Ranking nanobody variants against an ArsR family regulator

The target is an ArsR family transcriptional regulator from the Rhizobium/Agrobacterium group.

Target sequence: MKRASTLLTAMSNPRRLQVLSLIARQEIAVGVLAEQIGLSQSALSQHLAKLRRAGSVKTRRDSQHTYYSCRSAAVLTVLSALEAIAWTEQAAAPSRAKAKVAG

Starting nanobody, numbered sequentially along the chain: EVKLVESGGGLVQPGGSLRLSCAASGRSVSDMAMGWYRQTPGKQRDLVAGIFGLNLIEYGDSVKGRFTISRDNTKNTVYLQMNSLKPEDTAVYYCAARGLVLWDPNAKMYWGQGTQVTVSS

Predicted complex (target, then binder):
Amino acid sequence: MKRASTLLTAMSNPRRLQVLSLIARQEIAVGVLAEQIGLSQSALSQHLAKLRRAGSVKTRRDSQHTYYSCRSAAVLTVLSALEAIAWTEQAAAPSRAKAKVAG
Amino acid sequence: EVKLVESGGGLVQPGGSLRLSCAASGRSVSDMAMGWYRQTPGKQRDLVAGIFGLNLIEYGDSVKGRFTISRDNTKNTVYLQMNSLKPEDTAVYYCAARGLVLWDPNAKMYWGQGTQVTVSS
């Protein structure tokens, strides 16, 4: 119960959700991640620290870069559920939209 | 720009099988949520099956155990295997795709043109 709350708290931010969704697909260097998210590396570092403290991400460092990835089954499940919820809310089909969209 | 093309619909007898295909272009199916919906005249569109995010698959209650959704990343195609078909499965089946909204909250839904499935004797 406390672990789930800690994870959800760490995930309850738009920027951290974007970060997790990117690094769940592939390992990404911090500099590249900052550019893709549109944050300074300092601002991104603060978000990454919150994700690390929740145990939601892994790091790997080589001589030039620090990389982040996410292989947490719990995170992947939550991200997928959020995508499913958004899917359901957006599933207005072209023909269905015409049939009942006026309501 | 994503384009979705469905195929595999047609007329089939009760108890029969069909496999629907949804070929995507413009983006990899591995980077999108993908799914199948169906609609009968006068009714709301129903979720048939979906692959959401990286690892969540859901089925509509009425098709669970009879239909299977799958994804072939090398062919950039999503399939719906429909077994033990019943007359109430008669509908237009639509493929749908959307980029992941957690990465892009403005991701839009793309729909195919639909393919008719008719189950009757």

All structures and binding effects described here are computed rather than measured.

The first candidate makes the edits D31W and G35M in CDR1 of the starting binder, which has no reliable modelled position on the target. Does this pair hurt binding?

Prediction: Yes, binding suffers. Both edits add bulk, but this candidate cannot be placed reliably either, so contacts offer no explanation. The start remains the parent sequence.

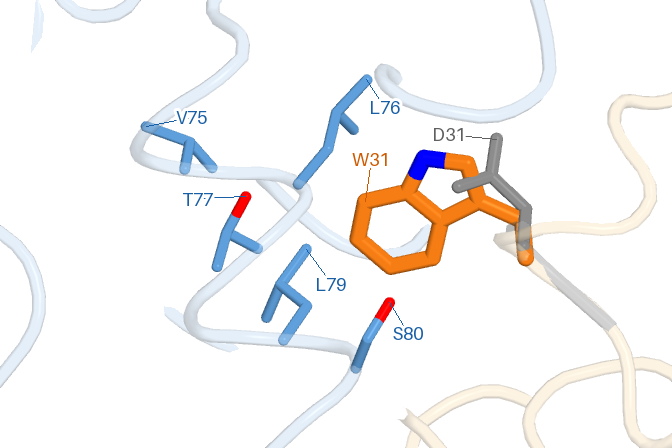
D31W near target L76, T77 and S80, with the old binder laid onto the new pose, the old side chain gray, the new one orange and target residues blue. In every panel, a dashed line is a polar contact in that particular model; the text counts only contacts that most of the models share.

Binder G53 in CDR2 and W103 in CDR3 have no established partners. How do G53T and W103L change affinity?

Prediction: They probably leave it about the same. The binder's placement stays uncertain, and neither edit is kept.

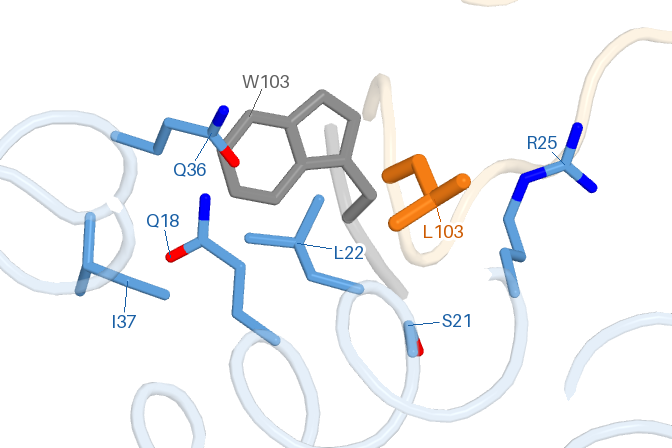
W103L near target Q18, S21 and L22.

With W103F alone, which puts a smaller aromatic ring at that CDR3 position, does the binder become less sticky?

Prediction: No, it is about equally sticky. No dependable contacts emerge, and the parent sequence stands.

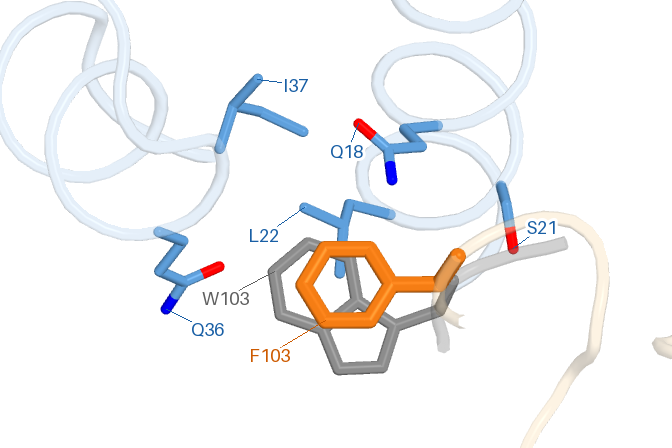
W103F beside target Q18, S21 and L22.

F52Y adds a hydroxyl in CDR2 and G99A a methyl in CDR3, at positions whose contacts are unresolved. Is binding diminished?

Prediction: No, it is essentially undiminished. These small additions leave the binding geometry in doubt and are set aside.

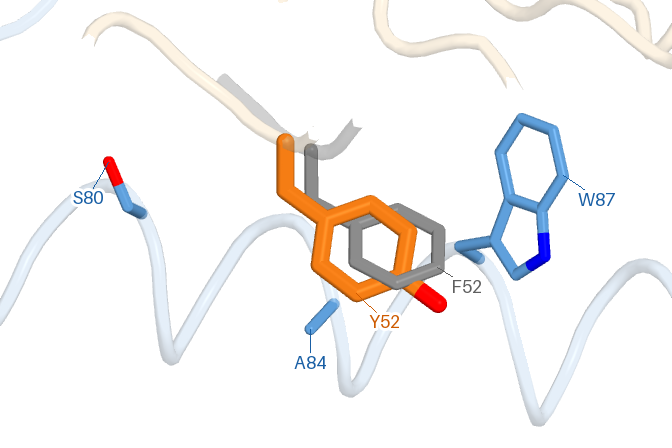
F52Y near target S80, A84 and W87.

N55V in CDR2 and W103V in CDR3 replace an amide and a large ring, neither with known contacts. Do they strengthen or weaken the complex?

Prediction: They strengthen it, and both enter the parent sequence. The binder now has a defined placement. Its V55 rests against target L76 and its V103 against target S21 and L22, with backbone hydrogen bonds to target S80 and Q18, respectively. Compact nonpolar side chains may suit these helical surfaces, though neither edit can be credited alone.

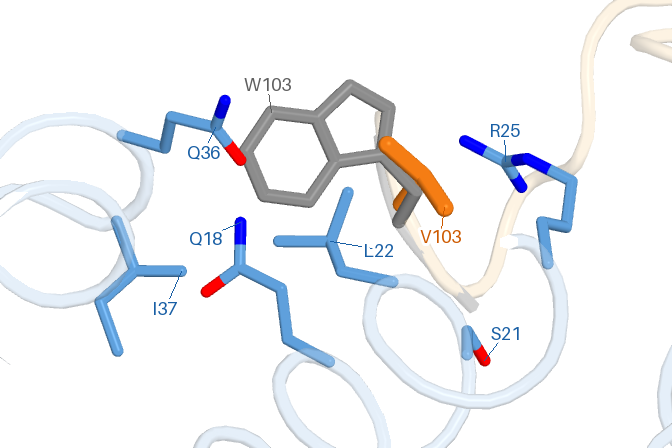
W103V among target Q18, S21 and L22.

In CDR2, binder F52 lies against target E83, A84 and W87 and makes a backbone hydrogen bond to target S80, which binder L56 also touches. Do F52N and L56Q hurt binding?

Prediction: Yes, binding suffers, and the pair is dropped. The binder loses its defined placement, plausibly because polar amides replace hydrophobic packing surfaces.

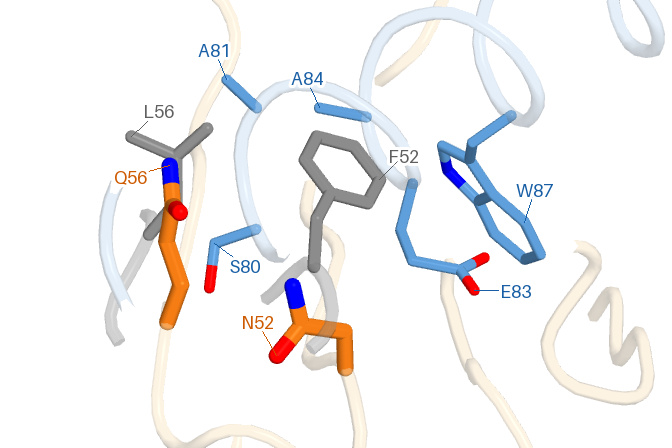
F52N and L56Q near target S80, E83, A84 and W87.

Binder M34 in CDR1 grazes target W87. Binder L102 in CDR3 nestles among target L17, L79, L82 and E83, with a backbone hydrogen bond to the last. How do M34Y and L102K change affinity?

Prediction: They probably lower it sharply, and neither is kept. No reliable placement survives. Burying a lysine charge among leucines is a likely cost, although the bulky tyrosine may contribute.

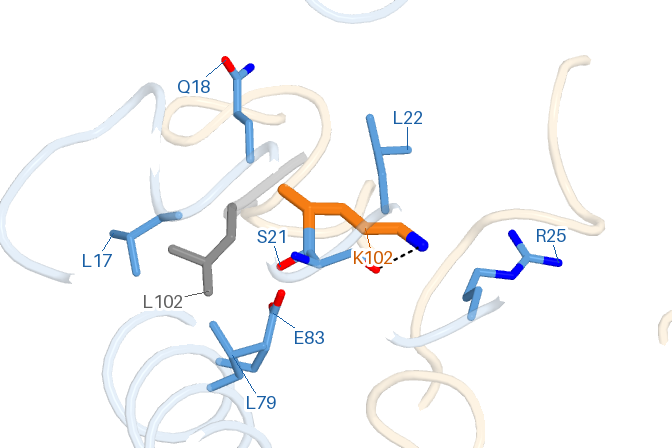
L102K among target L17, L79 and E83.

Binder E58 in CDR2 brushes target A84, while binder M109 in CDR3 leans on target W87 and Q90. With E58M and M109A, does the binder become less sticky?

Prediction: Yes, less sticky, so the parent sequence stays. M58 still only brushes target A84, and A109 retains target Q90 but loses W87. Binder W111 gains contact with target Q90, but binder L54 loses its backbone hydrogen bond to target S80, and binder R98 its packing against target A86 and W87. Shortening the methionine may loosen the surrounding interface.

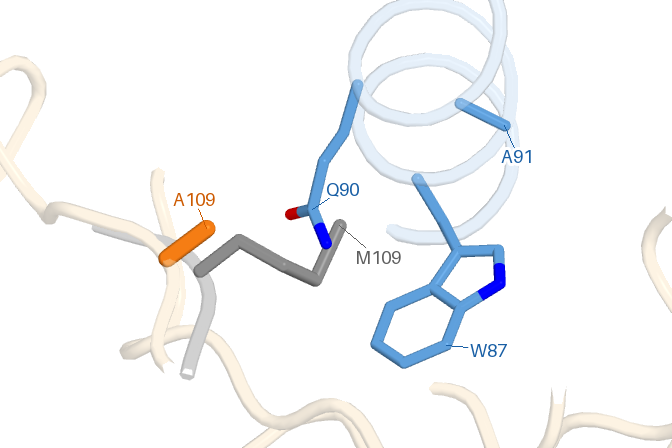
M109A beside target W87, Q90 and A91.

Binder F52 covers target E83, A84 and W87, and binder L100 in CDR3 meets target R25 and E83. Is binding diminished by F52W with L100K?

Prediction: Yes, it is diminished, and both edits are discarded. The placement becomes uncertain. The larger ring may crowd its site, or the lysine may be repelled by target R25.

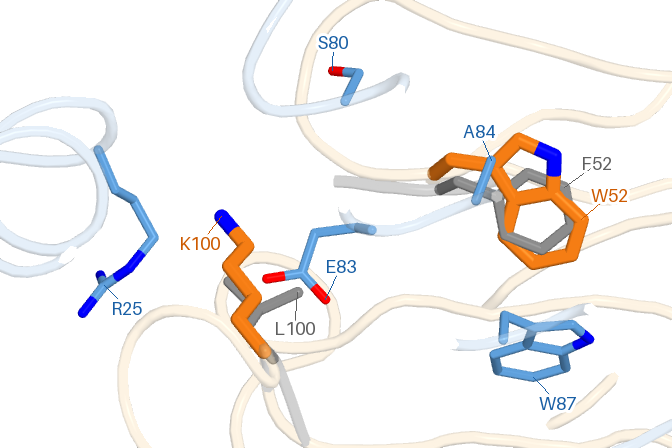
F52W and L100K near target R25, E83 and W87.

Binder L54 in CDR2 contacts target A24 and R25 and has a backbone hydrogen bond to S80. Binder M109 rests on target W87 and Q90. Do L54T and M109T strengthen or weaken the complex?

Prediction: They weaken it and are not kept. T54 only skims target A24, L76 and S80, while T109 hydrogen-bonds to target Q90. That bond apparently cannot repay the packing lost with the longer side chains.

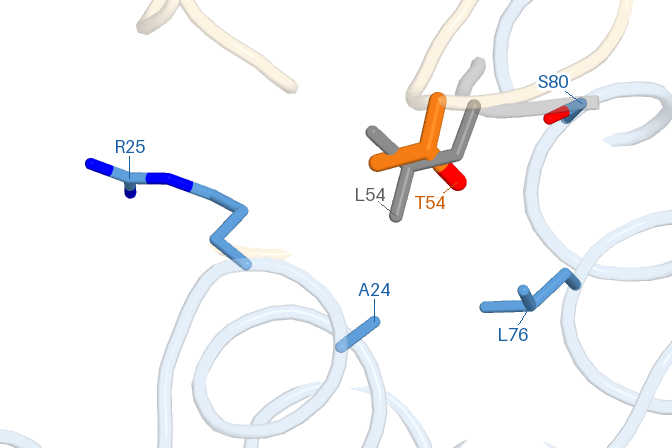
L54T near target A24, R25, L76 and S80.

Binder M34 has only slight contact with target W87, as does binder K108 in CDR3 with target Q90. Do M34V and K108L hurt binding?

Prediction: No, they are essentially neutral, and the parent sequence is unchanged. V34 grazes target W87 and L108 grazes target K98, in a loop. Such marginal contacts probably contribute little.

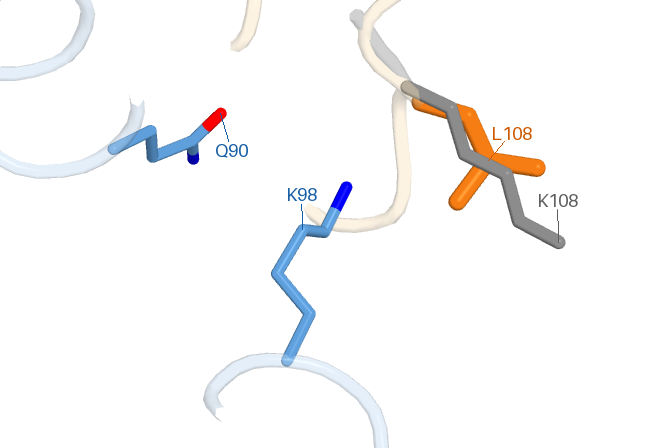
K108L with target Q90 and K98.

Binder L100 sits against target R25 and E83. How does L100K on its own change affinity?

Prediction: It probably lowers it, so leucine stays. K100 still touches target E83 but loses R25. Binder L54 also loses target R25, and binder L102 loses target L17. A positive charge seems to disturb the packing around the arginine, despite the nearby glutamate.

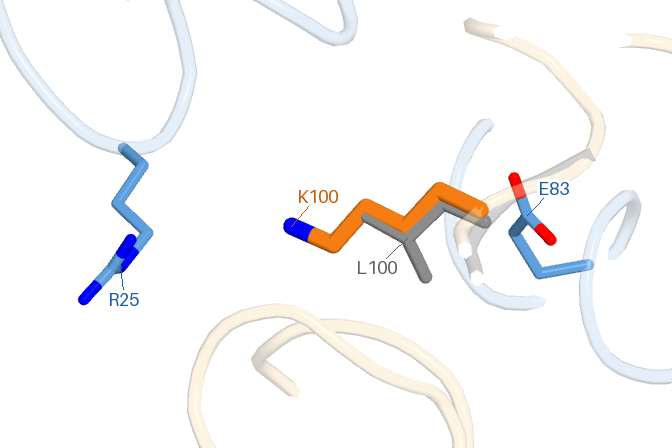
L100K beside target R25 and E83.

Binder R98 in CDR3 forms a salt bridge with target E83. It also hydrogen-bonds to the target's Q90 and the backbone of E83 and A86, and lies against A86 and W87. With R98Q, does the binder become less sticky?

Prediction: No, it becomes stickier, and R98Q joins the parent sequence. Q98 keeps only the packing against target W87 and the hydrogen bond to Q90. The contacts do not explain the gain, though a neutral amide may be cheaper to bury than arginine.

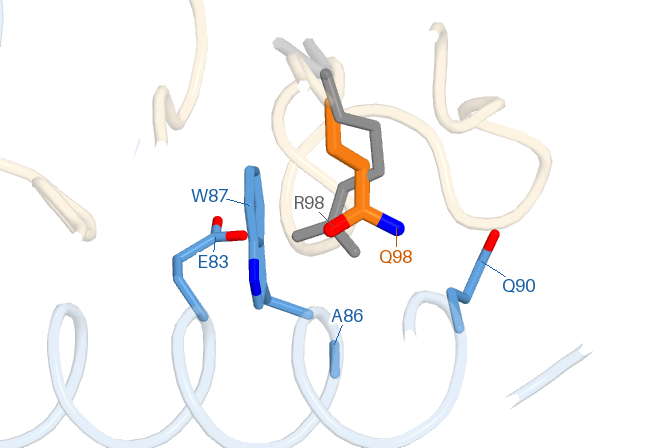
R98Q among target E83, A86, W87 and Q90.

Binder V55 touches target L76 and makes a backbone hydrogen bond to S80, while binder A107 in CDR3 makes one to target Q90. Is binding diminished by V55I with A107D?

Prediction: Yes, it is diminished, and neither edit carries forward. I55 reaches target L76 and T77 but lacks the S80 bond, which binder L54 also loses. D107 keeps its bond. Binder G53 gains a backbone hydrogen bond to target E83, and binder Q98 gains packing against target Q90. The looser hold on S80 may outweigh these additions.

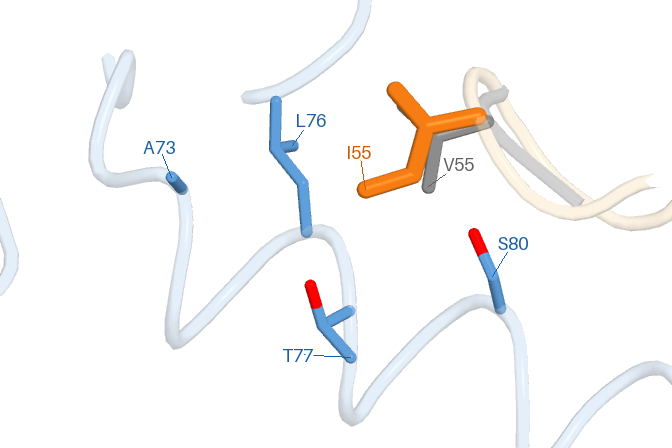
V55I near target A73, L76, T77 and S80.

Binder L54 engages target A24, R25 and S80, whereas binder Y110 in CDR3 has no consistent target partner. Do L54I and Y110P strengthen or weaken the complex?

Prediction: They weaken it, so the parent sequence stands. I54 preserves the leucine's contacts, P110 finds no steady partner, and binder G53 gains a backbone hydrogen bond to target E83. The contacts leave the loss unexplained, though proline could strain the base of CDR3.

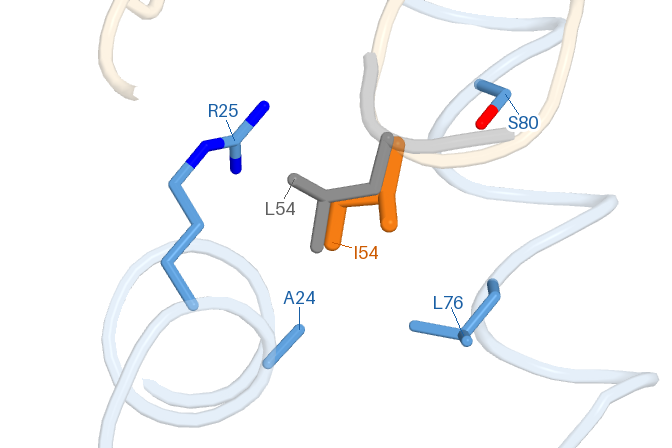
L54I beside target A24, R25, L76 and S80.

In CDR1, binder A33 rests on target W87, which binder M34 only grazes. Do A33N and M34L hurt binding?

Prediction: No, they help greatly, and both join the parent sequence. N33 keeps the contact with target W87 and adds packing and a hydrogen bond to target E83. L34 still only grazes W87. The new polar contact is a plausible cause, but no candidate separates the two edits.

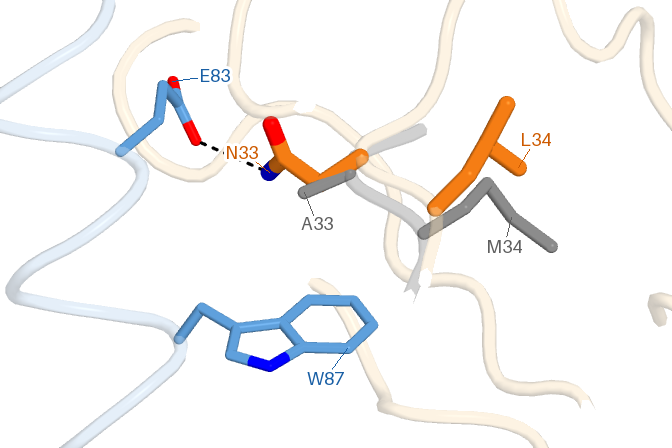
A33N and M34L with target E83 and W87.

Binder A97 in CDR3 scarcely reaches target W87. How does A97L change affinity?

Prediction: It probably leaves it about the same, and alanine stays. L97 makes similarly faint contact, suggesting that the extra bulk adds no useful packing.

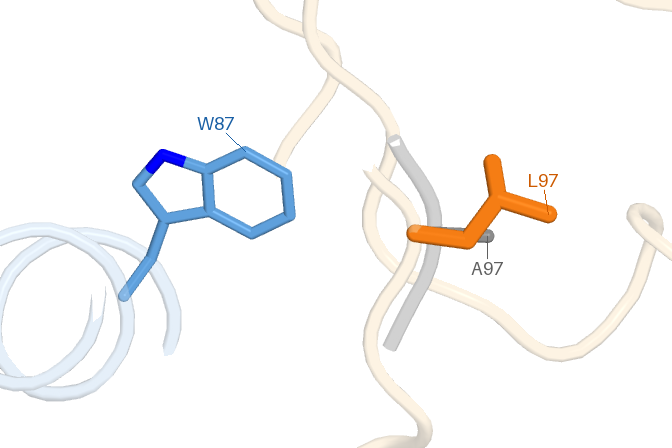
A97L near target W87.

The best design overall carries A33N, M34L, N55V, R98Q and W103V. It is predicted to bind far better than the start, with a confidently modelled interface.

Its sequence: EVKLVESGGGLVQPGGSLRLSCAASGRSVSDMNLGWYRQTPGKQRDLVAGIFGLVLIEYGDSVKGRFTISRDNTKNTVYLQMNSLKPEDTAVYYCAAQGLVLVDPNAKMYWGQGTQVTVSS

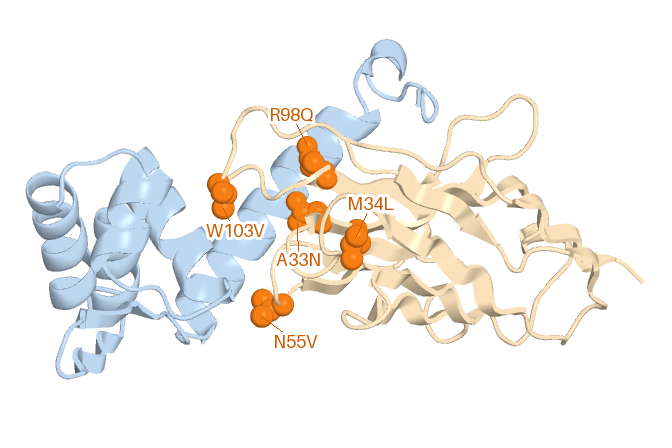
The whole final complex, with the target pale blue, the binder pale orange and side chains that differ from the start as orange spheres.

The predictions favor a binder that lays nonpolar side chains against the target's helices. In CDR3, that means L102 among target L17, L79 and L82, a compact V103 against target S21 and L22, L100 against target E83, and a long M109 across target W87, Q90 and A91. In CDR2, they favor F52 against target A84 and W87, L54 against target A24 and R25, and V55 against target L76, each also making a backbone hydrogen bond to target S80.

Around target W87, the favored design uses neutral residues that both pack and hydrogen-bond: binder N33 bonds to target E83, binder Q98 to target Q90, and framework Y37 to W87 itself. Binder D31 adds a salt bridge to target R25.

The predictions disfavor lysine at binder position 100 and prefer glutamine to arginine at 98. Paired edits suggest, less firmly, avoiding lysine at 102, polar replacements at 52, 54 and 56, short side chains at 109, proline at 110, and changes that cost the backbone bonds to target S80.